# Side-chain changes in a nanobody directed at PatD

The starting design was a 126-residue nanobody (VHH), modelled against a largely helical surface of the heterocyst frequency control protein PatD from Cyanophyceae.

Target sequence: MSIDAFRQSYAALHQQLEQFQAIAVQDDPQWMRTSFARIQQDFQQIVQQFDAIDLPHPIPACQTEISKQLRLLGMDVMYLQAARLSTTADNRRSQLLDRVEMLKGFCETVLSAISAEPT

Starting design: QVQLVESGGGPVEAGGSLRLSCAASGRISGRLVLAWFRQAPGKEREFLSVLIWRSDFTSIADSVKGRFTMSRDPAKITVYLQMNGLKPEDTAVYYCAASHRFNLVKMTNGGAYDDWGQGTQVTVSS

Backbone model:
């Protein structure tokens, strides 16, 4: 039950990152802020709720990096919203989208590490 | 696709050091992963290290941990393999590989990589 709930929580986090990515492409600032806040909250809950689970390598390292990258994603959101030139906004959106892809990759690594076979 | 060019190989005496370079060009994404492999004559290709381009996160194979380190220069889209304390057993062709299918559990397998360099020879004399 606990490991199944952990897996479900990371699958949900991955889906939220996909939804955030779609919102960022559509350039909807309020939806971006709301979606980012949910992602950050959901990740914090994963770390808090499953702290007692013996997590296999490389999951602890992935969680440390996800924490760092979510803080940086929050800065990306602020910088994109502060952009006044379309060229600056395009560059900042590209950097933001690259970070979302990386975060999805770490989530996928976690999901692979808790199953015998990747899905 | 990602084009990869390795350099920095050559002869070296046992106990010596070399730094290999891999210059990457082409499509760069947040999922870009760069790795070093080596292949000694008559042996299977061996995973050495991996770097996630966007995060600078690295992982290194236990067999070379403490002797080899991987790093990057983001200005040039270049990764390095610093090799210290070289042994005759390190004699091999060293390959750089790239993938956009980022998954660290799978990245020790050469089949996870779509693009490969031509390799650079390292020869360690006793």
């Amino acid at each position: 039950m606990s490991i199944d709930a952990f897996r479900q929580s990371y699958a949900a986090l991955h889906q939220q990152l996909e939804q955030f990515q779609a919102i960022a492409v559509q350039d909807d600032p309020q939806w971006m802020r709301t979606s980012f806040a949910r992602i950050q909250q959901d990740f914090q809950q994963i770390v808090q709720q499953f702290d007692a689970i013996d997590l296999p390598h490389p999951i602890p390292a992935c969680q440390t990096e996800i924490s760092k990258q979510l803080r940086l994603l929050g800065m990306d959101v602020m910088y994109l919203q502060a952009a006044r030139l379309s060229t600056t906004a395009d560059n900042r959106r590209s950097q933001l989208l690259d970070r979302v892809e990386m975060l999805k990759g770490f989530c996928e690594t976690v999901l692979s590490a808790i199953s015998a076979e990747p899905t | 696709q990602v084009q990869l060019v390795e350099s920095g190989g050559g002869p070296v005496e046992a106990g010596g050091s070399l730094r290999l370079s891999c210059a990457a060009s082409g499509r760069i994404s947040g999922r870009l992963v760069l790795a070093w492999f080596r292949q000694a004559p008559g042996k299977e290709r061996e995973f050495l290290s991996v770097l996630i381009w966007r995060s600078d996160f690295t992982s290194i194979a236990d067999s070379v941990k403490g002797r080899f380190t991987m790093s990057r220069d983001p200005a040039k889209i270049t990764v390095y393999l610093q090799m210290n304390g070289l042994k005759p057993e390190d004699t091999a062709v060293y390959y750089c590989a790239a993938s956009h299918r980022f998954n660290l559990v799978k990245m020790t397998n050469g089949g996870a990589y779509d693009d490969w360099g031509q390799g650079t020879q390292v020869t360690v004399s006793s």

Residues are numbered sequentially along each chain, without an antibody numbering scheme. All structures and binding outcomes here were computed, and none was measured.

In CDR1, the G30 backbone hydrogen-bonded to target D98, and R31 formed salt bridges with target E101 and E108. In CDR2, I52, R54 and F57 covered a patch around target M102 and F106. In CDR3, F102 lay against target M102, G105 and F106, N103 and L104 hydrogen-bonded to target S112 and T109 respectively, and V105 reached target P58, S112 and A113. Each trial was made from and compared with the best design so far, called the incumbent.

## 1. I52M and T108S

With I52M in CDR2 and T108S in CDR3, the modelled interface improved. The flexible methionine kept isoleucine's contacts with target M102 and F106, while binder position 108 had no lasting contact in either form. Elsewhere, binder F57 gained contact with target E65, N103 gained a hydrogen bond to target T109, and F102 lost touch with target M102. Neither change could be credited alone, and both were carried forward.

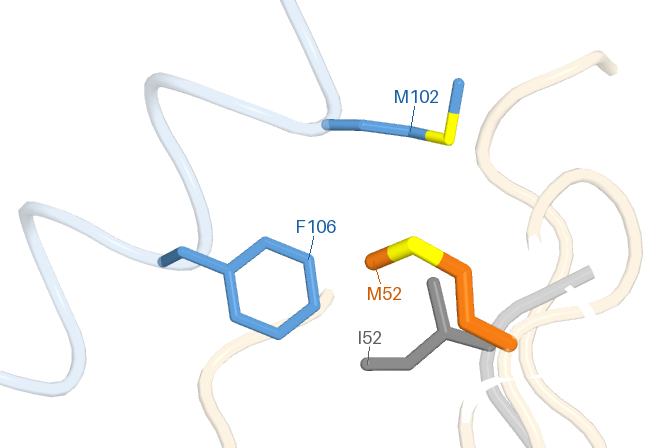
I52M beside target M102 and F106, with the old side chain in gray, the new one in orange and target residues in blue. Each close-up shows one of several predicted models, with close polar atoms joined by dashes; the text goes by what most predictions agree on, which may be fewer bonds.

## 2. R54Q

R54Q in CDR2 was predicted to be harmless, though no advance, and the incumbent stayed. Arginine had formed a salt bridge with target D98 and rested against target M102. Glutamine kept only the M102 contact, suggesting that the positive charge was dispensable.

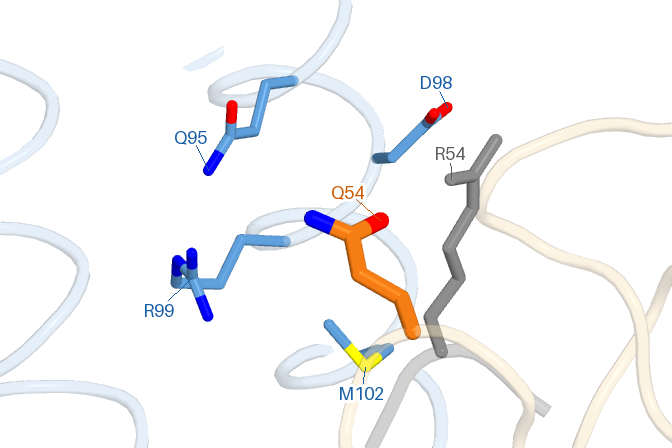
R54Q with target Q95, D98, R99 and M102.

## 3. F57M

The calculation strongly disfavored F57M in CDR2. Phenylalanine had lain against target E65 and F106, whereas the variant could not be placed reliably. Methionine is also hydrophobic, so the flat, rigid ring probably mattered.

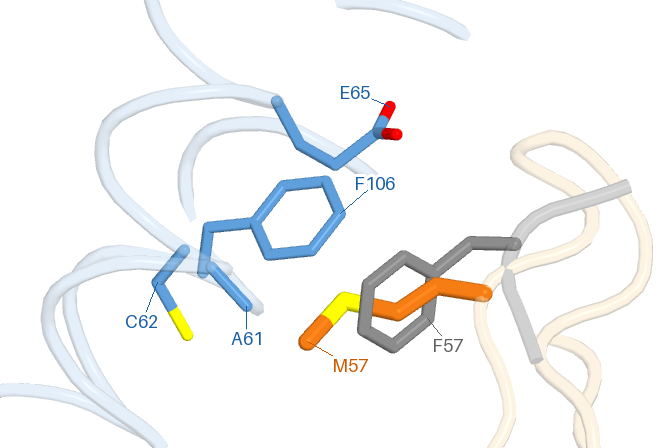
F57M with target A61, C62, E65 and F106.

## 4. N103Y and L104M

Together, N103Y and L104M in CDR3 gave a much poorer predicted binder. Asparagine had hydrogen-bonded to target T109, S112 and the E108 backbone. Leucine had touched target P58 and T109, bonding to the latter through its backbone. No dependable complex emerged. Tyrosine may have been too bulky for this polar network, but the two effects could not be separated.

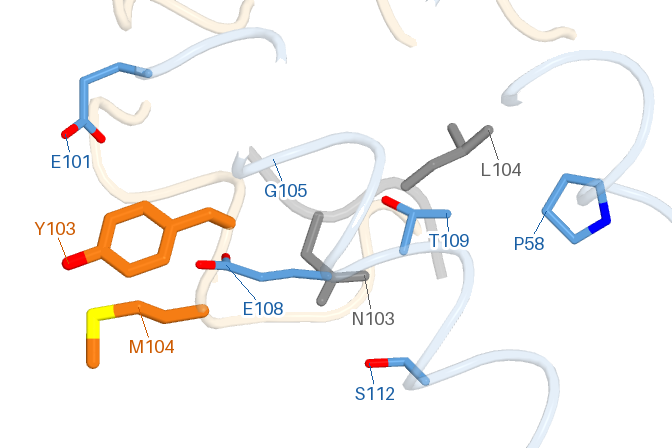
N103Y and L104M laid onto the earlier design's pose, with target P58, E101, G105, E108, T109 and S112.

## 5. R54Q and N103V

Pairing R54Q with N103V made the modelled interface deteriorate sharply, leaving the binding mode uncertain. Since R54Q alone had been tolerated, N103V was the likelier cause. Valine's side chain cannot make the hydrogen bonds that asparagine offered to target E108, T109 and S112.

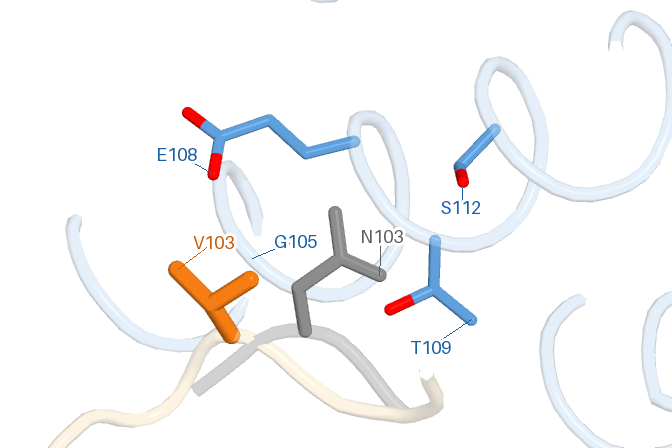
N103V with target G105, E108, T109 and S112.

## 6. V33P

V33P in CDR1 was predicted to be very harmful. Valine had made no persistent contact with PatD, so lost contacts did not explain why the variant lacked a credible placement. Proline may have distorted the backbone supporting the loop.

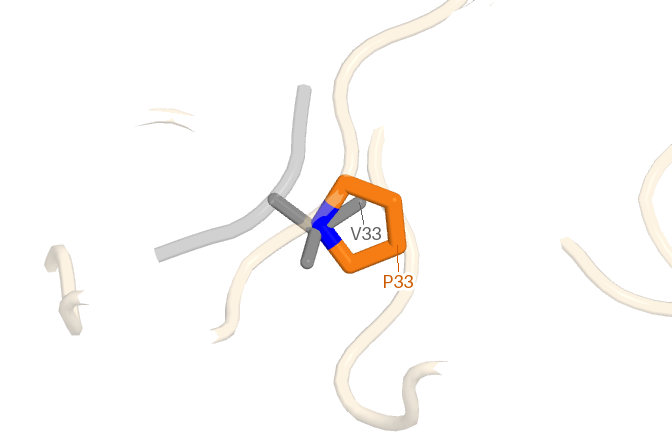
V33P, with no target residue close enough to be drawn.

## 7. N103S

The N103S variant was expected to be a far weaker binder, and its position on PatD was unresolved. Serine is polar, but its short hydroxyl side chain probably could not span target E108, T109 and S112 as the amide had.

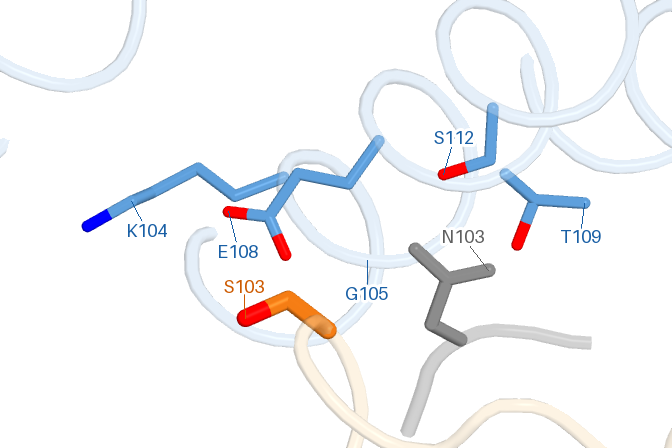
N103S laid onto the earlier design's pose, with target K104, G105, E108, T109 and S112.

## 8. L104S

L104S was heavily disfavored by the calculation, which found no convincing complex. Serine could in principle retain the backbone hydrogen bond to target T109, so the loss of leucine's nonpolar surface against target P58 and T109 was a plausible cause.

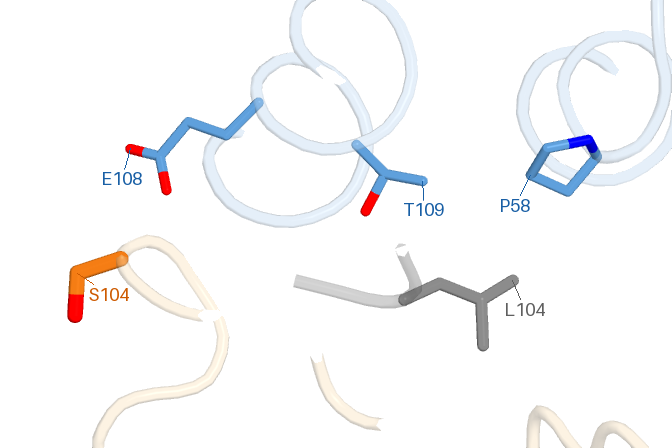
L104S laid onto the earlier design's pose, with target P58, E108 and T109.

## 9. L104P

With L104P, the modelled interface deteriorated severely, and the nanobody had no well-defined placement. Proline lacks leucine's reach toward target P58. It also restricts the backbone and removes its amide hydrogen, which may have disrupted the bond to target T109.

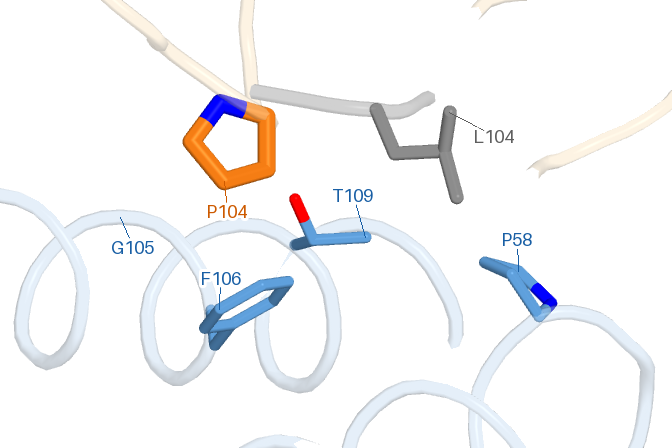
L104P with target P58, G105, F106 and T109.

## 10. F57Y and V105Q

Combining F57Y in CDR2 with V105Q in CDR3 produced a far poorer predicted binder. Tyrosine added a hydroxyl to the ring that had met target E65 and F106. Glutamine put a longer, polar group where valine had nestled against target P58, S112 and A113. Either could have upset a close fit, and the unreliable model did not distinguish them.

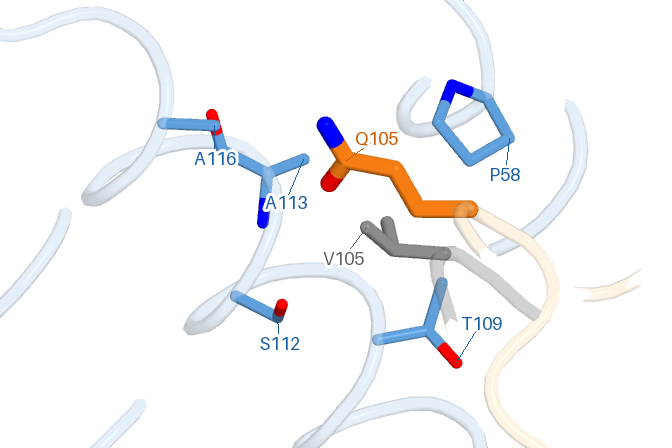
V105Q with target P58, T109, S112, A113 and A116.

## 11. A112V

A112V in CDR3 was predicted to be helpful and joined the incumbent. Neither alanine nor valine touched PatD consistently. However, the binder's G30 backbone regained its starting hydrogen bond to target D98, and R31 came to lie against target K104. The larger side chain may have acted indirectly, by adjusting how the loops sat.

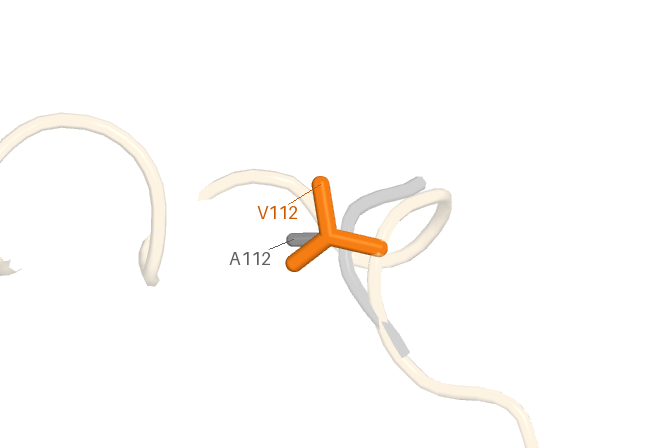
A112V, with no target residue close enough to be drawn.

## 12. L104W

L104W was expected to weaken binding greatly, and no trustworthy arrangement was obtained. Tryptophan is hydrophobic but probably too large for the space by target P58 and T109. Taken with serine and proline, this suggested a need for leucine's size and shape.

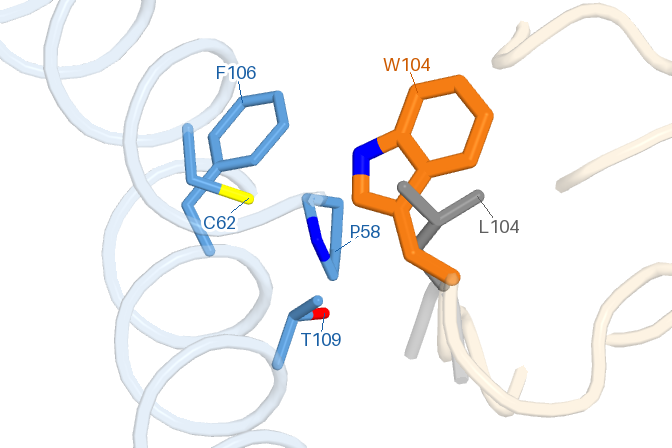
L104W with target P58, C62, F106 and T109.

## 13. F102A

The modelled interface deteriorated drastically with F102A in CDR3, and the docking became uncertain. The ring had covered target G105 and F106. Glycine leaves a shallow hollow on a helix, which a ring can fill but alanine's methyl group presumably could not.

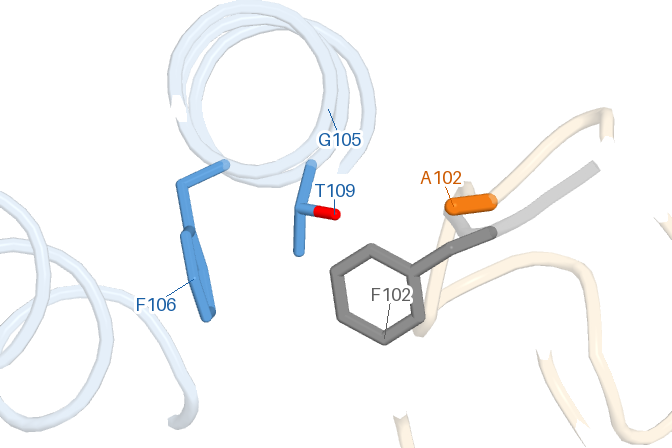
F102A with target G105, F106 and T109.

## 14. G110P

The calculation favored G110P in CDR3, and the change was kept. Neither residue engaged PatD steadily, and contacts offered no explanation. Replacing flexible glycine with proline may have stiffened the loop in a shape suited to the target.

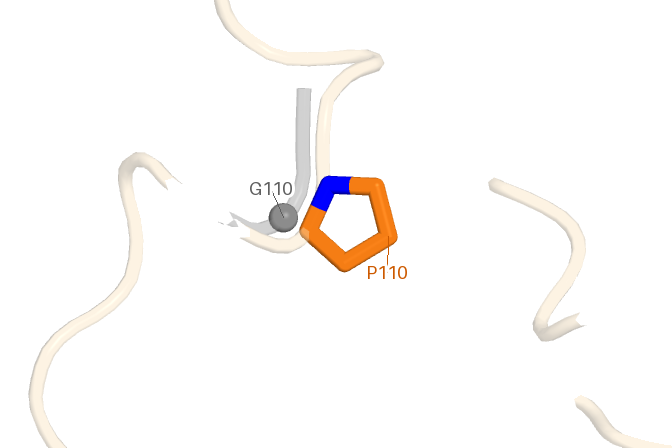
G110P, with no target residue close enough to be drawn.

## 15. G30N and F102I

G30N in CDR1 and F102I in CDR3 were jointly predicted to be highly harmful, with no settled binding mode. Asparagine may have altered the backbone that bonded to target D98, while branched isoleucine lacked the flat face that had covered target G105 and F106. The latter idea fitted the F102A result, but neither change was tested alone.

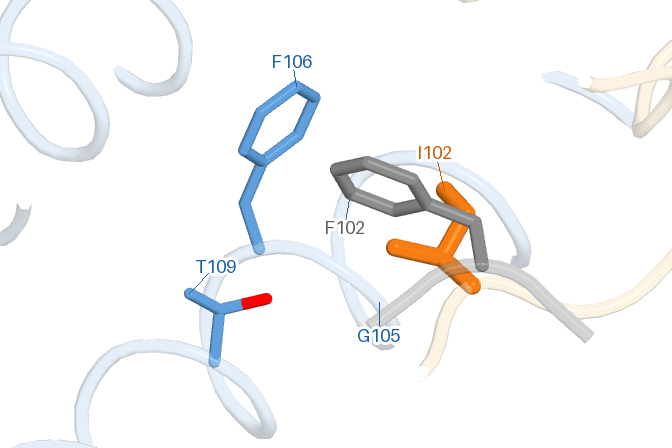
F102I laid onto the earlier design's pose, with target G105, F106 and T109.

## 16. R54E

R54E yielded a much weaker predicted binder. Glutamate still touched target M102 but lost the salt bridge with target D98. Binder R31 also gained contact with D98 while losing its salt bridge and hydrogen bond to target E101. Because neutral glutamine had been tolerated, repulsion from D98 was a likelier cause than loss of arginine itself.

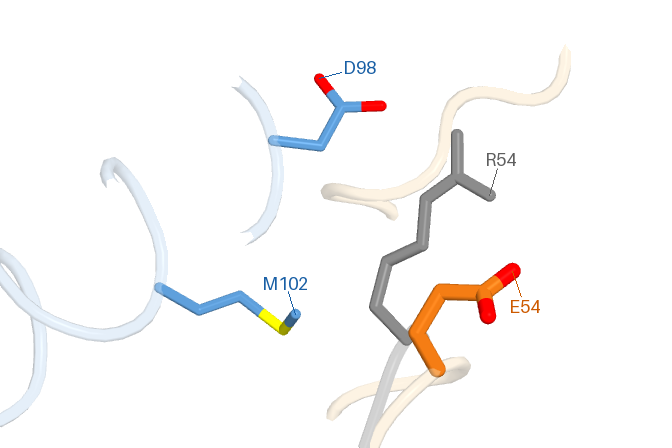
R54E with target D98 and M102.

## 17. F57H

F57H was strongly disfavored, and the calculation could not position the variant with confidence. Histidine kept a flat ring, but one smaller and more polar than that which had met target E65 and F106. Together with F57M, this suggested that both ring shape and hydrophobicity mattered.

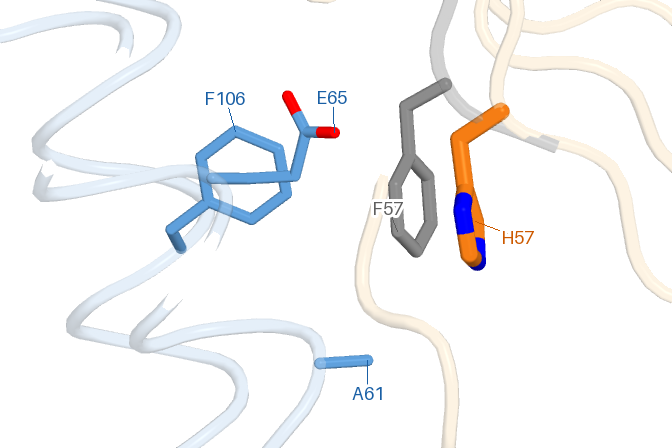
F57H with target A61, E65 and F106.

## The final design and what the predictions favored

The best design came from trial 14 and carried I52M, T108S, G110P and A112V. It was a far better predicted binder than the start, although its modelled interface was only moderately confident.

Final design: QVQLVESGGGPVEAGGSLRLSCAASGRISGRLVLAWFRQAPGKEREFLSVLMWRSDFTSIADSVKGRFTMSRDPAKITVYLQMNGLKPEDTAVYYCAASHRFNLVKMSNPGVYDDWGQGTQVTVSS

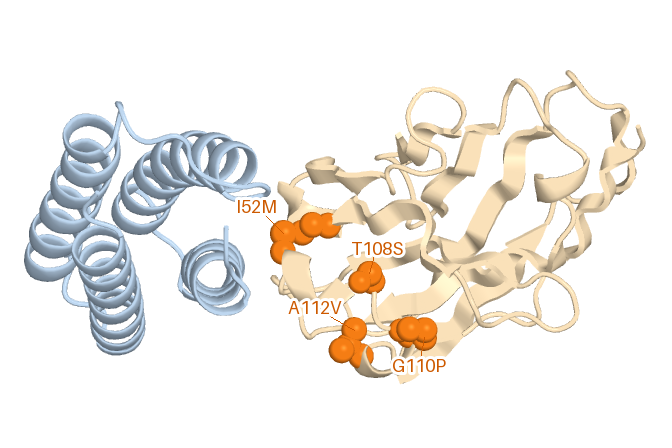
The final complex, with the target in pale blue, the binder in pale orange and side chains that differ from the start as orange spheres.

The predictions favored a hydrophobic center over target M102, G105 and F106, with phenylalanine at binder positions 57 and 102 and methionine, accepted as part of a pair, at 52. Beside it, they favored asparagine at 103 for hydrogen bonds to target T109 and S112, and leucine at 104 against T109. Binder V105 covered target S112 and A113, though it was never varied alone.

At the acidic edge, binder G30 bonded to target D98, and R31, which was never varied, paired with target E101 and E108. Position 54 accepted arginine or neutral glutamine. The calculations argued against a negative charge there, proline at 33, and the tested departures from the size, shape or polarity of binder F57, F102, N103 and L104. They favored keeping those contacts intact and refining the CDR3 residues outside the interface, as with proline at 110 and valine at 112.